Tuning a minibinder against the glucose-specific EIICBA component

A methionine in a surface loop marks this site on the PTS system glucose-specific EIICBA component from Eubacteriales, where hydrophobic side chains lie among charged ones. The target sequence may represent just one domain.

Target: MRKKYQPHISSDHILAPIDGRVVSLIAVPDRVFSSLMLGDGLAIKPTSETYYAPCDARVTVIASSRHSIGLTLFNGAEMLMHIGLNSDQLHGEGIISHVKIGDKVKQGDPLITIDFQVFNAHQIDPLTPIVIINSDKYPLKNKTHLTHVKAKESILFTF

Starting binder: GILVYITDDQLSAILRNFRQYFERTFSPDEIDRIIDDIRDFFRKYAIREDNGYTFDLDDLDYLGFLDEEQRELLREAFSVLRID

Structure prediction before any mutation:
């Protein structure tokens, strides 16, 4: 019998995609994110280099420089992970995608790997906003109180 | 230019956030007009997809009713959704 649990039917538990320190979205030094124009969420200042799928989803967007990845969750929520601030300036250097547009991913699948040496060399902050663009239809609940999260283990928020 | 894909739900949500952002600057009637003009922009210059729109960021230059700072803010917001 194929076993069913929350992440496979409708993900209401969003796991941290990367190890790091949690930053409130309104504290992100980018007015588009801090004004909530792209929805509610959190940010993570990463301490590791690989981002993993926070839930089961379909990959709907990968920016040409791979600095942004969009996921459509099976409940209809539209998640955006923006890899670093002003990281489009890297033109893809130091950012490797493990997925393609159209891929279905399961919670814990690798998505993106970054190179901290490249980010540091270009003085690019790897701070990563994670937002639900349609959060008015899919309100976030139980945002983590943890100051530090672990990829694939810590719950970042629920729906 | 740079192509953006935006779903109907994303566009609706962004426009609601845009309304809140401009409430300190514009009257409700002015905001309604601005939102309607943005929706007309999508009808005129965007490609209708099954669940949303694809459009070129450069076409935002056709939004003449907003000042340049407001257009740049909209460009910044939509550029996060770029697909190439």
């Amino acid at each position: 019998m194929r076993k069913k649990y929350q992440p496979h039917i409708s993900s209401d538990h969003i796991l941290a995609p990367i190890d790091g320190r949690v930053v409130s979205l309104i504290a992100v030094p980018d007015r588009v994110f801090s004004s909530l124009m792209l929805g509610d969420g959190l940010a993570i200042k990463p301490t590791s280099e690989t981002y993993y799928a926070p839930c089961d989803a379909r990959v709907t967007v990968i920016a040409s420089s791979r600095h942004s990845i969009g996921l459509t969750l099976f409940n209809g929520a539209e998640m955006l992970m923006h890899i670093g601030l002003n990281s489009d300036q890297l033109h893809g250097e130091g950012i490797i995608s493990h997925v393609k547009i159209g891929d279905k991913v399961k919670q814990g699948d690798p998505l993106i790997t970054i190179d901290f040496q490249v980010f540091n060399a270009h003085q690019i902050d790897p701070l990563t906003p994670i937002v639900i663009i349609n959060s008015d239809k899919y309100p976030l609940k139980n945002k983590t109180h943890l100051t530090h999260v672990k990829a694939k283990e810590s719950i970042l928020f629920t729906f | 230019g740079i192509l953006v894909y935006i779903t109907d739900d994303q566009l609706s949500a962004i426009l609601r956030n845009f309304r809140q952002y401009f409430e300190r600057t514009f009257s409700p009637d002015e905001i309604d007009r601005i939102i309607d003009d943005i929706r007309d922009f999508f009808r005129k210059y965007a490609i209708r997809e099954d669940n949303g729109y694809t459009f070129d960021l450069d076409d935002l230059d056709y939004l003449g009713f907003l000042d340049e700072e407001q257009r740049e803010l909209l460009r910044e917001a939509f550029s996060v959704l770029r697909i190439d």

Every structure and binding effect here is predicted by computation, not measured in a laboratory. The binder presents mainly its first and fourth helices to the site. Each step makes substitutions in the incumbent, the best design so far, and is compared with it. Residues are the binder's unless labelled as the target's.

Step 1. Ala13Ser+Asn17Arg alters the first helix, where Ala13 rests against target Ile133 and Asn134, and Asn17 hydrogen-bonds to the backbone of target Met37. It would seem that the pair leaves predicted affinity higher, and it is carried forward. Arg17 keeps that bond, adds hydrogen bonds to target Ser135 and the Ile133 backbone, and forms a salt bridge with target Asp136. Ser13 makes only light contact, so arginine's reach and charge are the likelier cause.

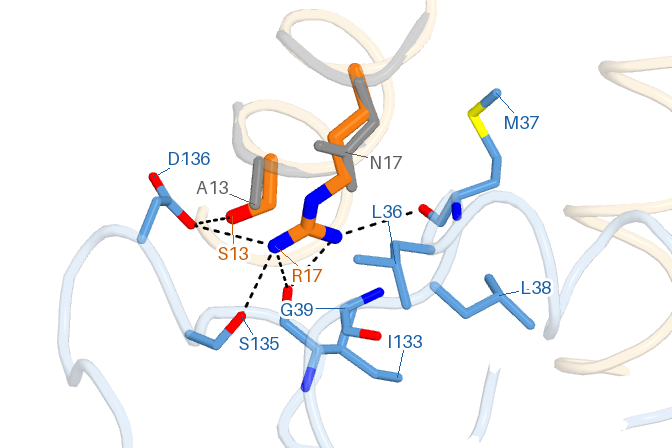
Asn17Arg and Ala13Ser near target Met37, Ile133 and Asp136, with old side chains gray, new ones orange and target residues blue. Throughout, dashed lines are the polar contacts of just the one model drawn; the text follows the consensus of the predictions, so the two can differ.

Step 2. Arg17Asn+Arg24Lys replaces the arginine bridging to target Asp136 and another with no lasting target contact. If these are engineered in, the target is expected to find the binder a looser partner. Asn17 bonds to the backbone of target Leu36 and Met37 but seems too short to reach Asp136, while Lys24 stays uninvolved.

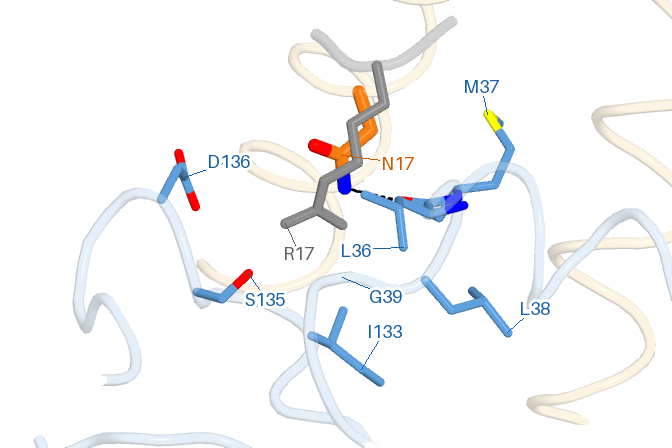
Arg17Asn near target Leu36, Met37 and Asp136.

Step 3. Asp9Ser+Phe26His changes a first-helix aspartate, paired with target Lys137 but close to target Glu78, and a loop residue off the interface. The binder is predicted to bind more avidly and becomes the incumbent. Ser9 hydrogen-bonds to target Asn134, while His26 makes no steady contact. Relieving repulsion between acids plausibly outweighs the lost salt bridge.

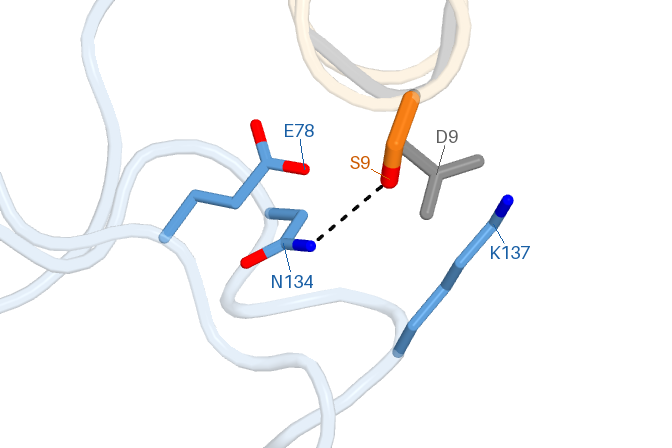
Asp9Ser among target Glu78, Asn134 and Lys137.

Step 4. Ile14Trp+Arg82Lys replaces an isoleucine nestled against target Leu38 and Ile133, and a loop arginine that lies against target His67 and pairs with target Asp88. The variant probably binds far worse, by prediction. Trp14 retains both neighbors and bonds to the target Leu38 backbone; Lys82 keeps the salt bridge but leaves target His67. Crowding by the indole may contribute.

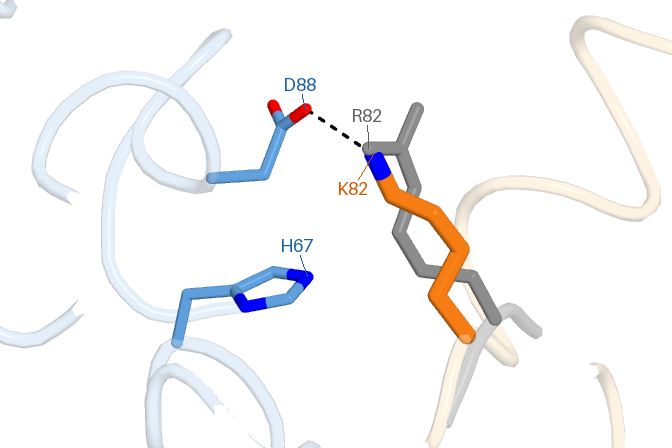
Arg82Lys beside target His67 and Asp88.

Step 5. Glu69Asn+Glu76Lys changes two fourth-helix acids: Glu69 grazes target Arg31, and Glu76 forms a salt bridge with it. It would seem that the pair leaves computed affinity much lower. Asn69 remains peripheral, and Lys76 still touches target Val32, but the bridge is gone. A positive charge near that arginine is probably unwelcome.

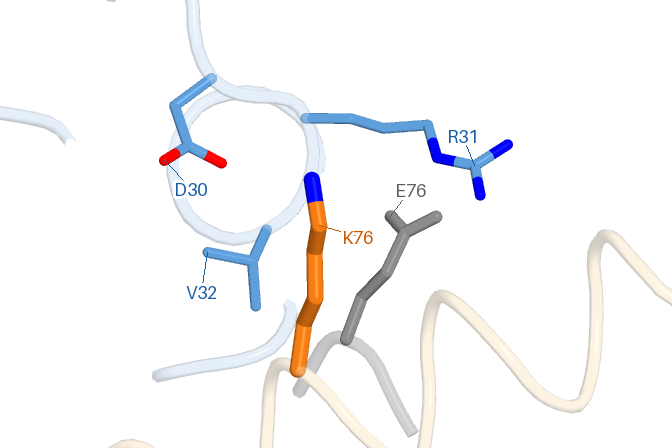
Glu76Lys near target Asp30, Arg31 and Val32.

Step 6. Gln10Ile+Leu81Glu replaces a glutamine that hydrogen-bonds to target Glu78 and a leucine that skims target Leu80 and Ile133. With these engineered in, the target is expected to find a far looser partner. Ile10 touches target Ile133, but both it and Thr7 lose hold of target Glu78. Glu81 brings charge beside hydrophobic target Val61 and Leu80, so either substitution could be costly.

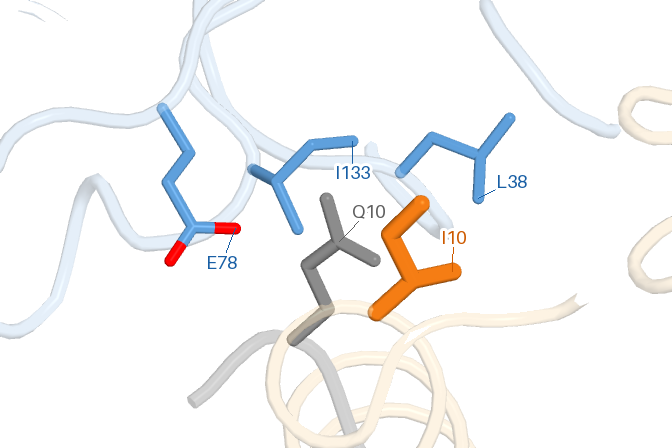
Gln10Ile among target Leu38, Glu78 and Ile133.

Step 7. Leu73Trp+Ala77Tyr enlarges two fourth-helix residues: Leu73 leans on target Met37, and Ala77 only brushes target Val32, Met37 and Leu38. This binder is predicted to bind far less avidly than the incumbent. It cannot be placed reliably on the target, so its contacts are unknown. At least one ring may be too bulky.

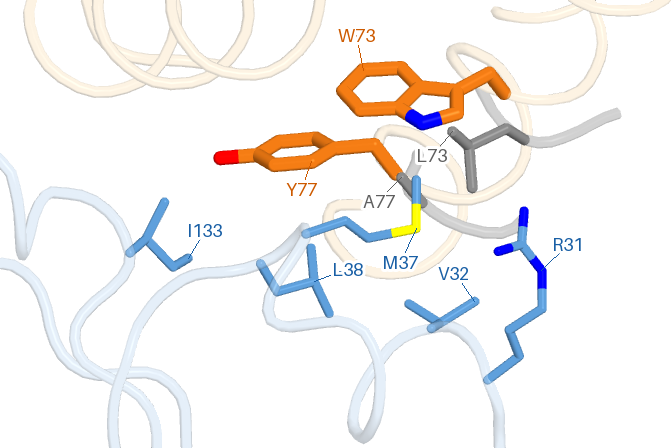
Ala77Tyr and Leu73Trp near target Val32, Met37 and Leu38.

Step 8. Ile14Trp+Ile83Tyr changes the isoleucine against target Leu38 and Ile133, and a loop residue whose backbone bonds to that of target Ser64. The modelled variant binds much worse. Trp14 sits as before, Tyr83 disengages, and Arg17 loses its bonds to the target Met37 and Ile133 backbones. Two poor results cast suspicion on Trp14, though neither isolates it.

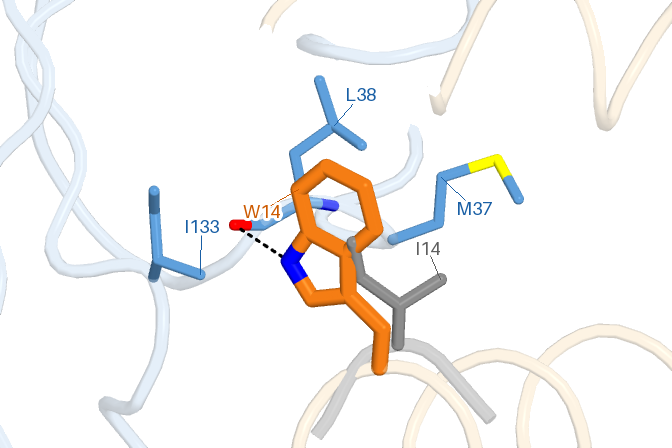
Ile14Trp against target Met37, Leu38 and Ile133.

Step 9. Ile14Lys+Asp84Ser replaces the same hydrophobic isoleucine and the terminal aspartate, which grazes target Ser64. It would seem that predicted affinity ends up far lower. No trustworthy bound arrangement emerges, but burying a charge against target Leu38 and Ile133 is a plausible cause.

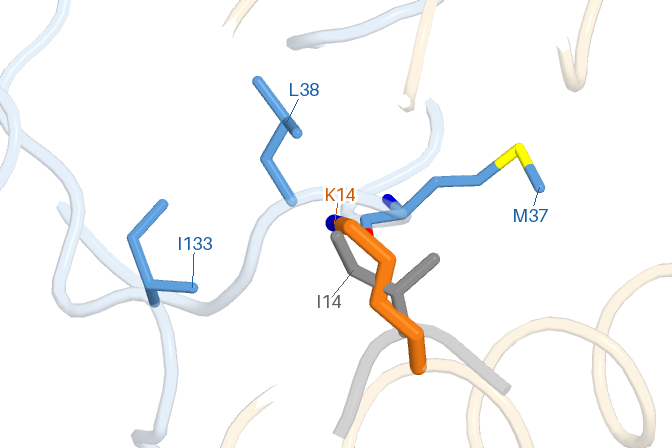
Ile14Lys near target Met37, Leu38 and Ile133.

Step 10. Arg16Tyr+Arg17Ala removes both first-helix arginines that pair with target Asp136. The target is expected to find this an essentially unchanged partner, and the incumbent stays. Tyr16 lies against target Asp136 and Ala17 against target Met37, while Ser12 and Tyr21 gain hydrogen bonds to target Lys137 and Arg31, respectively. These gains may compensate, so Arg17 appears dispensable in some settings.

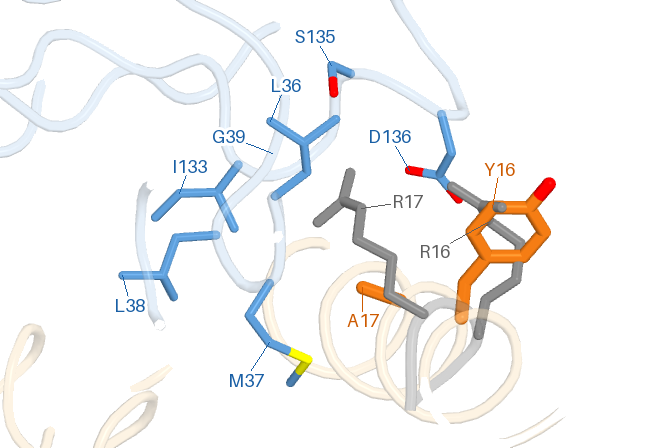
Arg17Ala and Arg16Tyr near target Met37 and Asp136.

Step 11. Ser13Thr+Ala77Met replaces a serine now hydrogen-bonded to target Asp136 and the alanine facing target Val32, Met37 and Leu38. The binder is predicted to bind much less avidly. Thr13 trades its bond for contact with target Ile133, which Ile14 loses, and Met77 presses on target Val32 and Met37. The added bulk may unseat the helices.

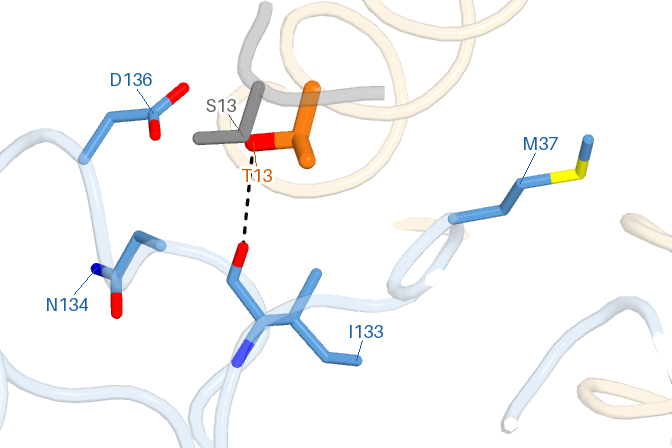
Ser13Thr near target Ile133, Asn134 and Asp136.

Step 12. Glu69Gln+Arg82Tyr neutralizes the acid grazing target Arg31 and the arginine paired with target Asp88. The variant probably binds far worse, as modelled. Gln69 stays marginal, while Tyr82 touches target Ala63 and His67 and hydrogen-bonds to target Ser64. These contacts apparently cannot offset the lost charge interactions.

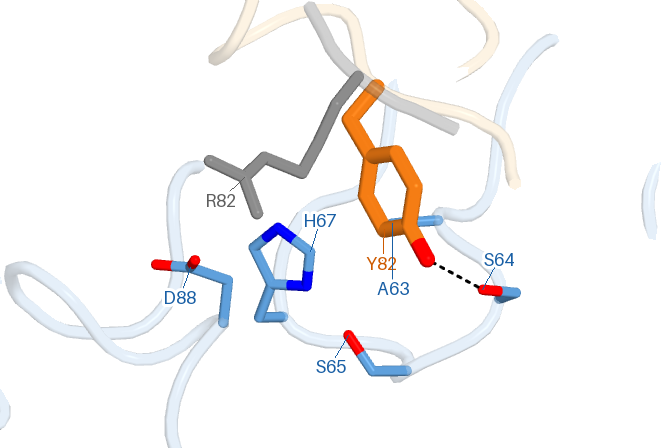
Arg82Tyr among target Ala63, Ser64, His67 and Asp88.

Step 13. Glu72Asp+Arg82Glu shortens another acid at the edge of target Arg31 and reverses the charge facing target Asp88. It would seem that the pair leaves computed affinity lower. Asp72 changes little, and Glu82 settles against target Ala63, without the salt bridge. The contacts do not clearly explain why this costs less than the previous step.

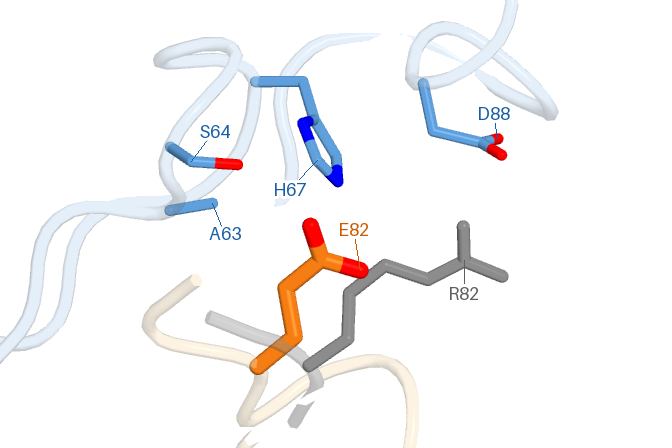
Arg82Glu near target Ala63, His67 and Asp88.

Step 14. Leu73Trp+Ala77Val revisits the leucine on target Met37 and the lightly engaged alanine a turn away. If these are engineered in, the target is expected to find a tighter partner, and both are kept. Trp73 covers target Met37, Val77 meets target Met37 and Leu38, and Leu81 gains contact with that leucine. This variant differs from step 7 only at position 77, implicating tyrosine there; valine seems to fill the space without overfilling it.

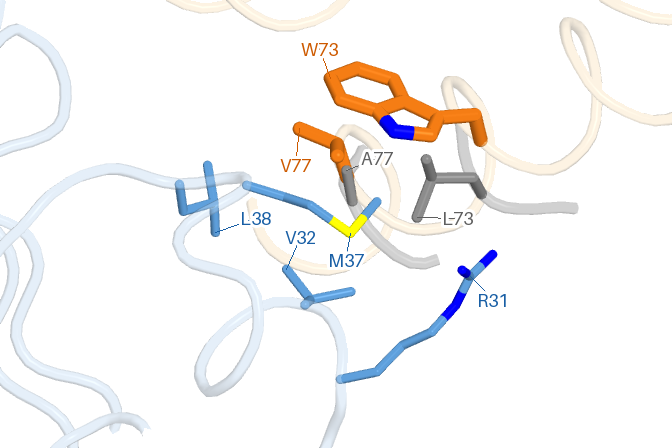
Ala77Val and Leu73Trp near target Val32, Met37 and Leu38.

Step 15. Arg17Gln+Glu76Met replaces the partners of target Asp136 and Arg31, respectively. The binder is predicted to bind less avidly than the incumbent. Gln17 only skims target Leu36 and Met37, and Met76 rests on that methionine. Losing both salt bridges with little in return is the likely reason.

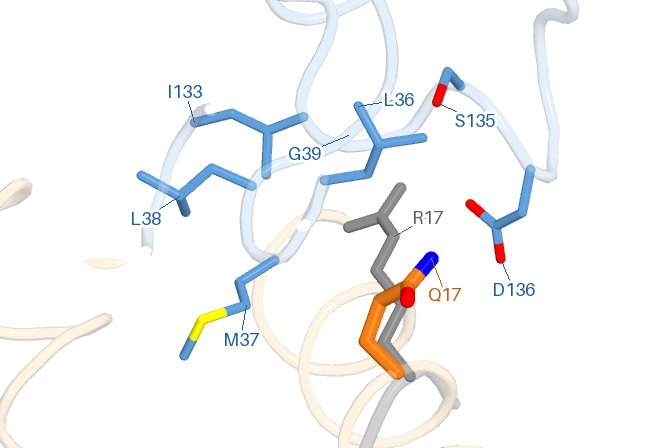
Arg17Gln near target Leu36, Met37 and Asp136.

Step 16. Ser12Asp+Ile34Ala changes residues in the first and second helices, neither in steady contact with the target. The variant binds about equally, by prediction, and the incumbent stays. Both new side chains also remain clear of the target, which probably explains the indifference.

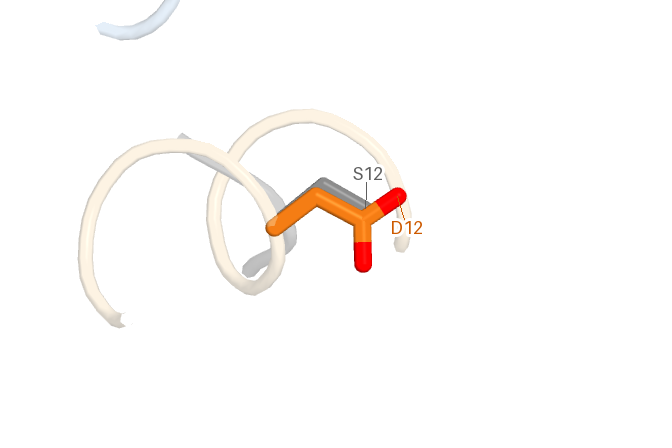
Ser12Asp, with no target residue close enough to be drawn.

The best design comes from step 14 and carries Asp9Ser+Ala13Ser+Asn17Arg+Phe26His+Leu73Trp+Ala77Val. Its interface is confidently modelled, and it is predicted to bind far better than the starting binder.

Final binder: GILVYITDSQLSSILRRFRQYFERTHSPDEIDRIIDDIRDFFRKYAIREDNGYTFDLDDLDYLGFLDEEQREWLREVFSVLRID

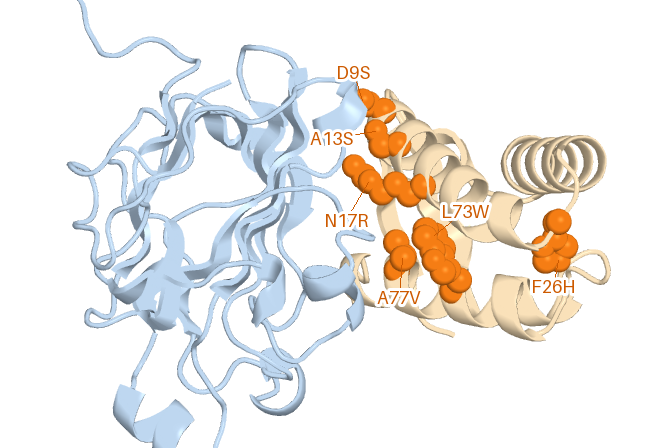
The final complex, with the target pale blue, the binder pale orange and side chains that differ from the start as orange spheres.

The predictions favor a closely fitted hydrophobic center over target Val32, Met37, Leu38 and Ile133, supplied by Ile14, Trp73, Val77, Val80 and Leu81. Around it they favor complementary charges: Glu76 for target Arg31, Arg82 for target Asp88, and Arg17 for target Asp136, although the Tyr16 and Ala17 combination does about as well. Neutral polar residues suit the first helix, with Ser9 at target Asn134, Gln10 at target Glu78 and Ser13 at target Asp136.

Because substitutions came in pairs, most individual lessons remain inferences. The predictions argue most directly against tyrosine at binder position 77, and also discourage extra bulk at 13 and 14, charge at 14 or 81, an acid at 9, and giving up the salt bridges at 76 and 82.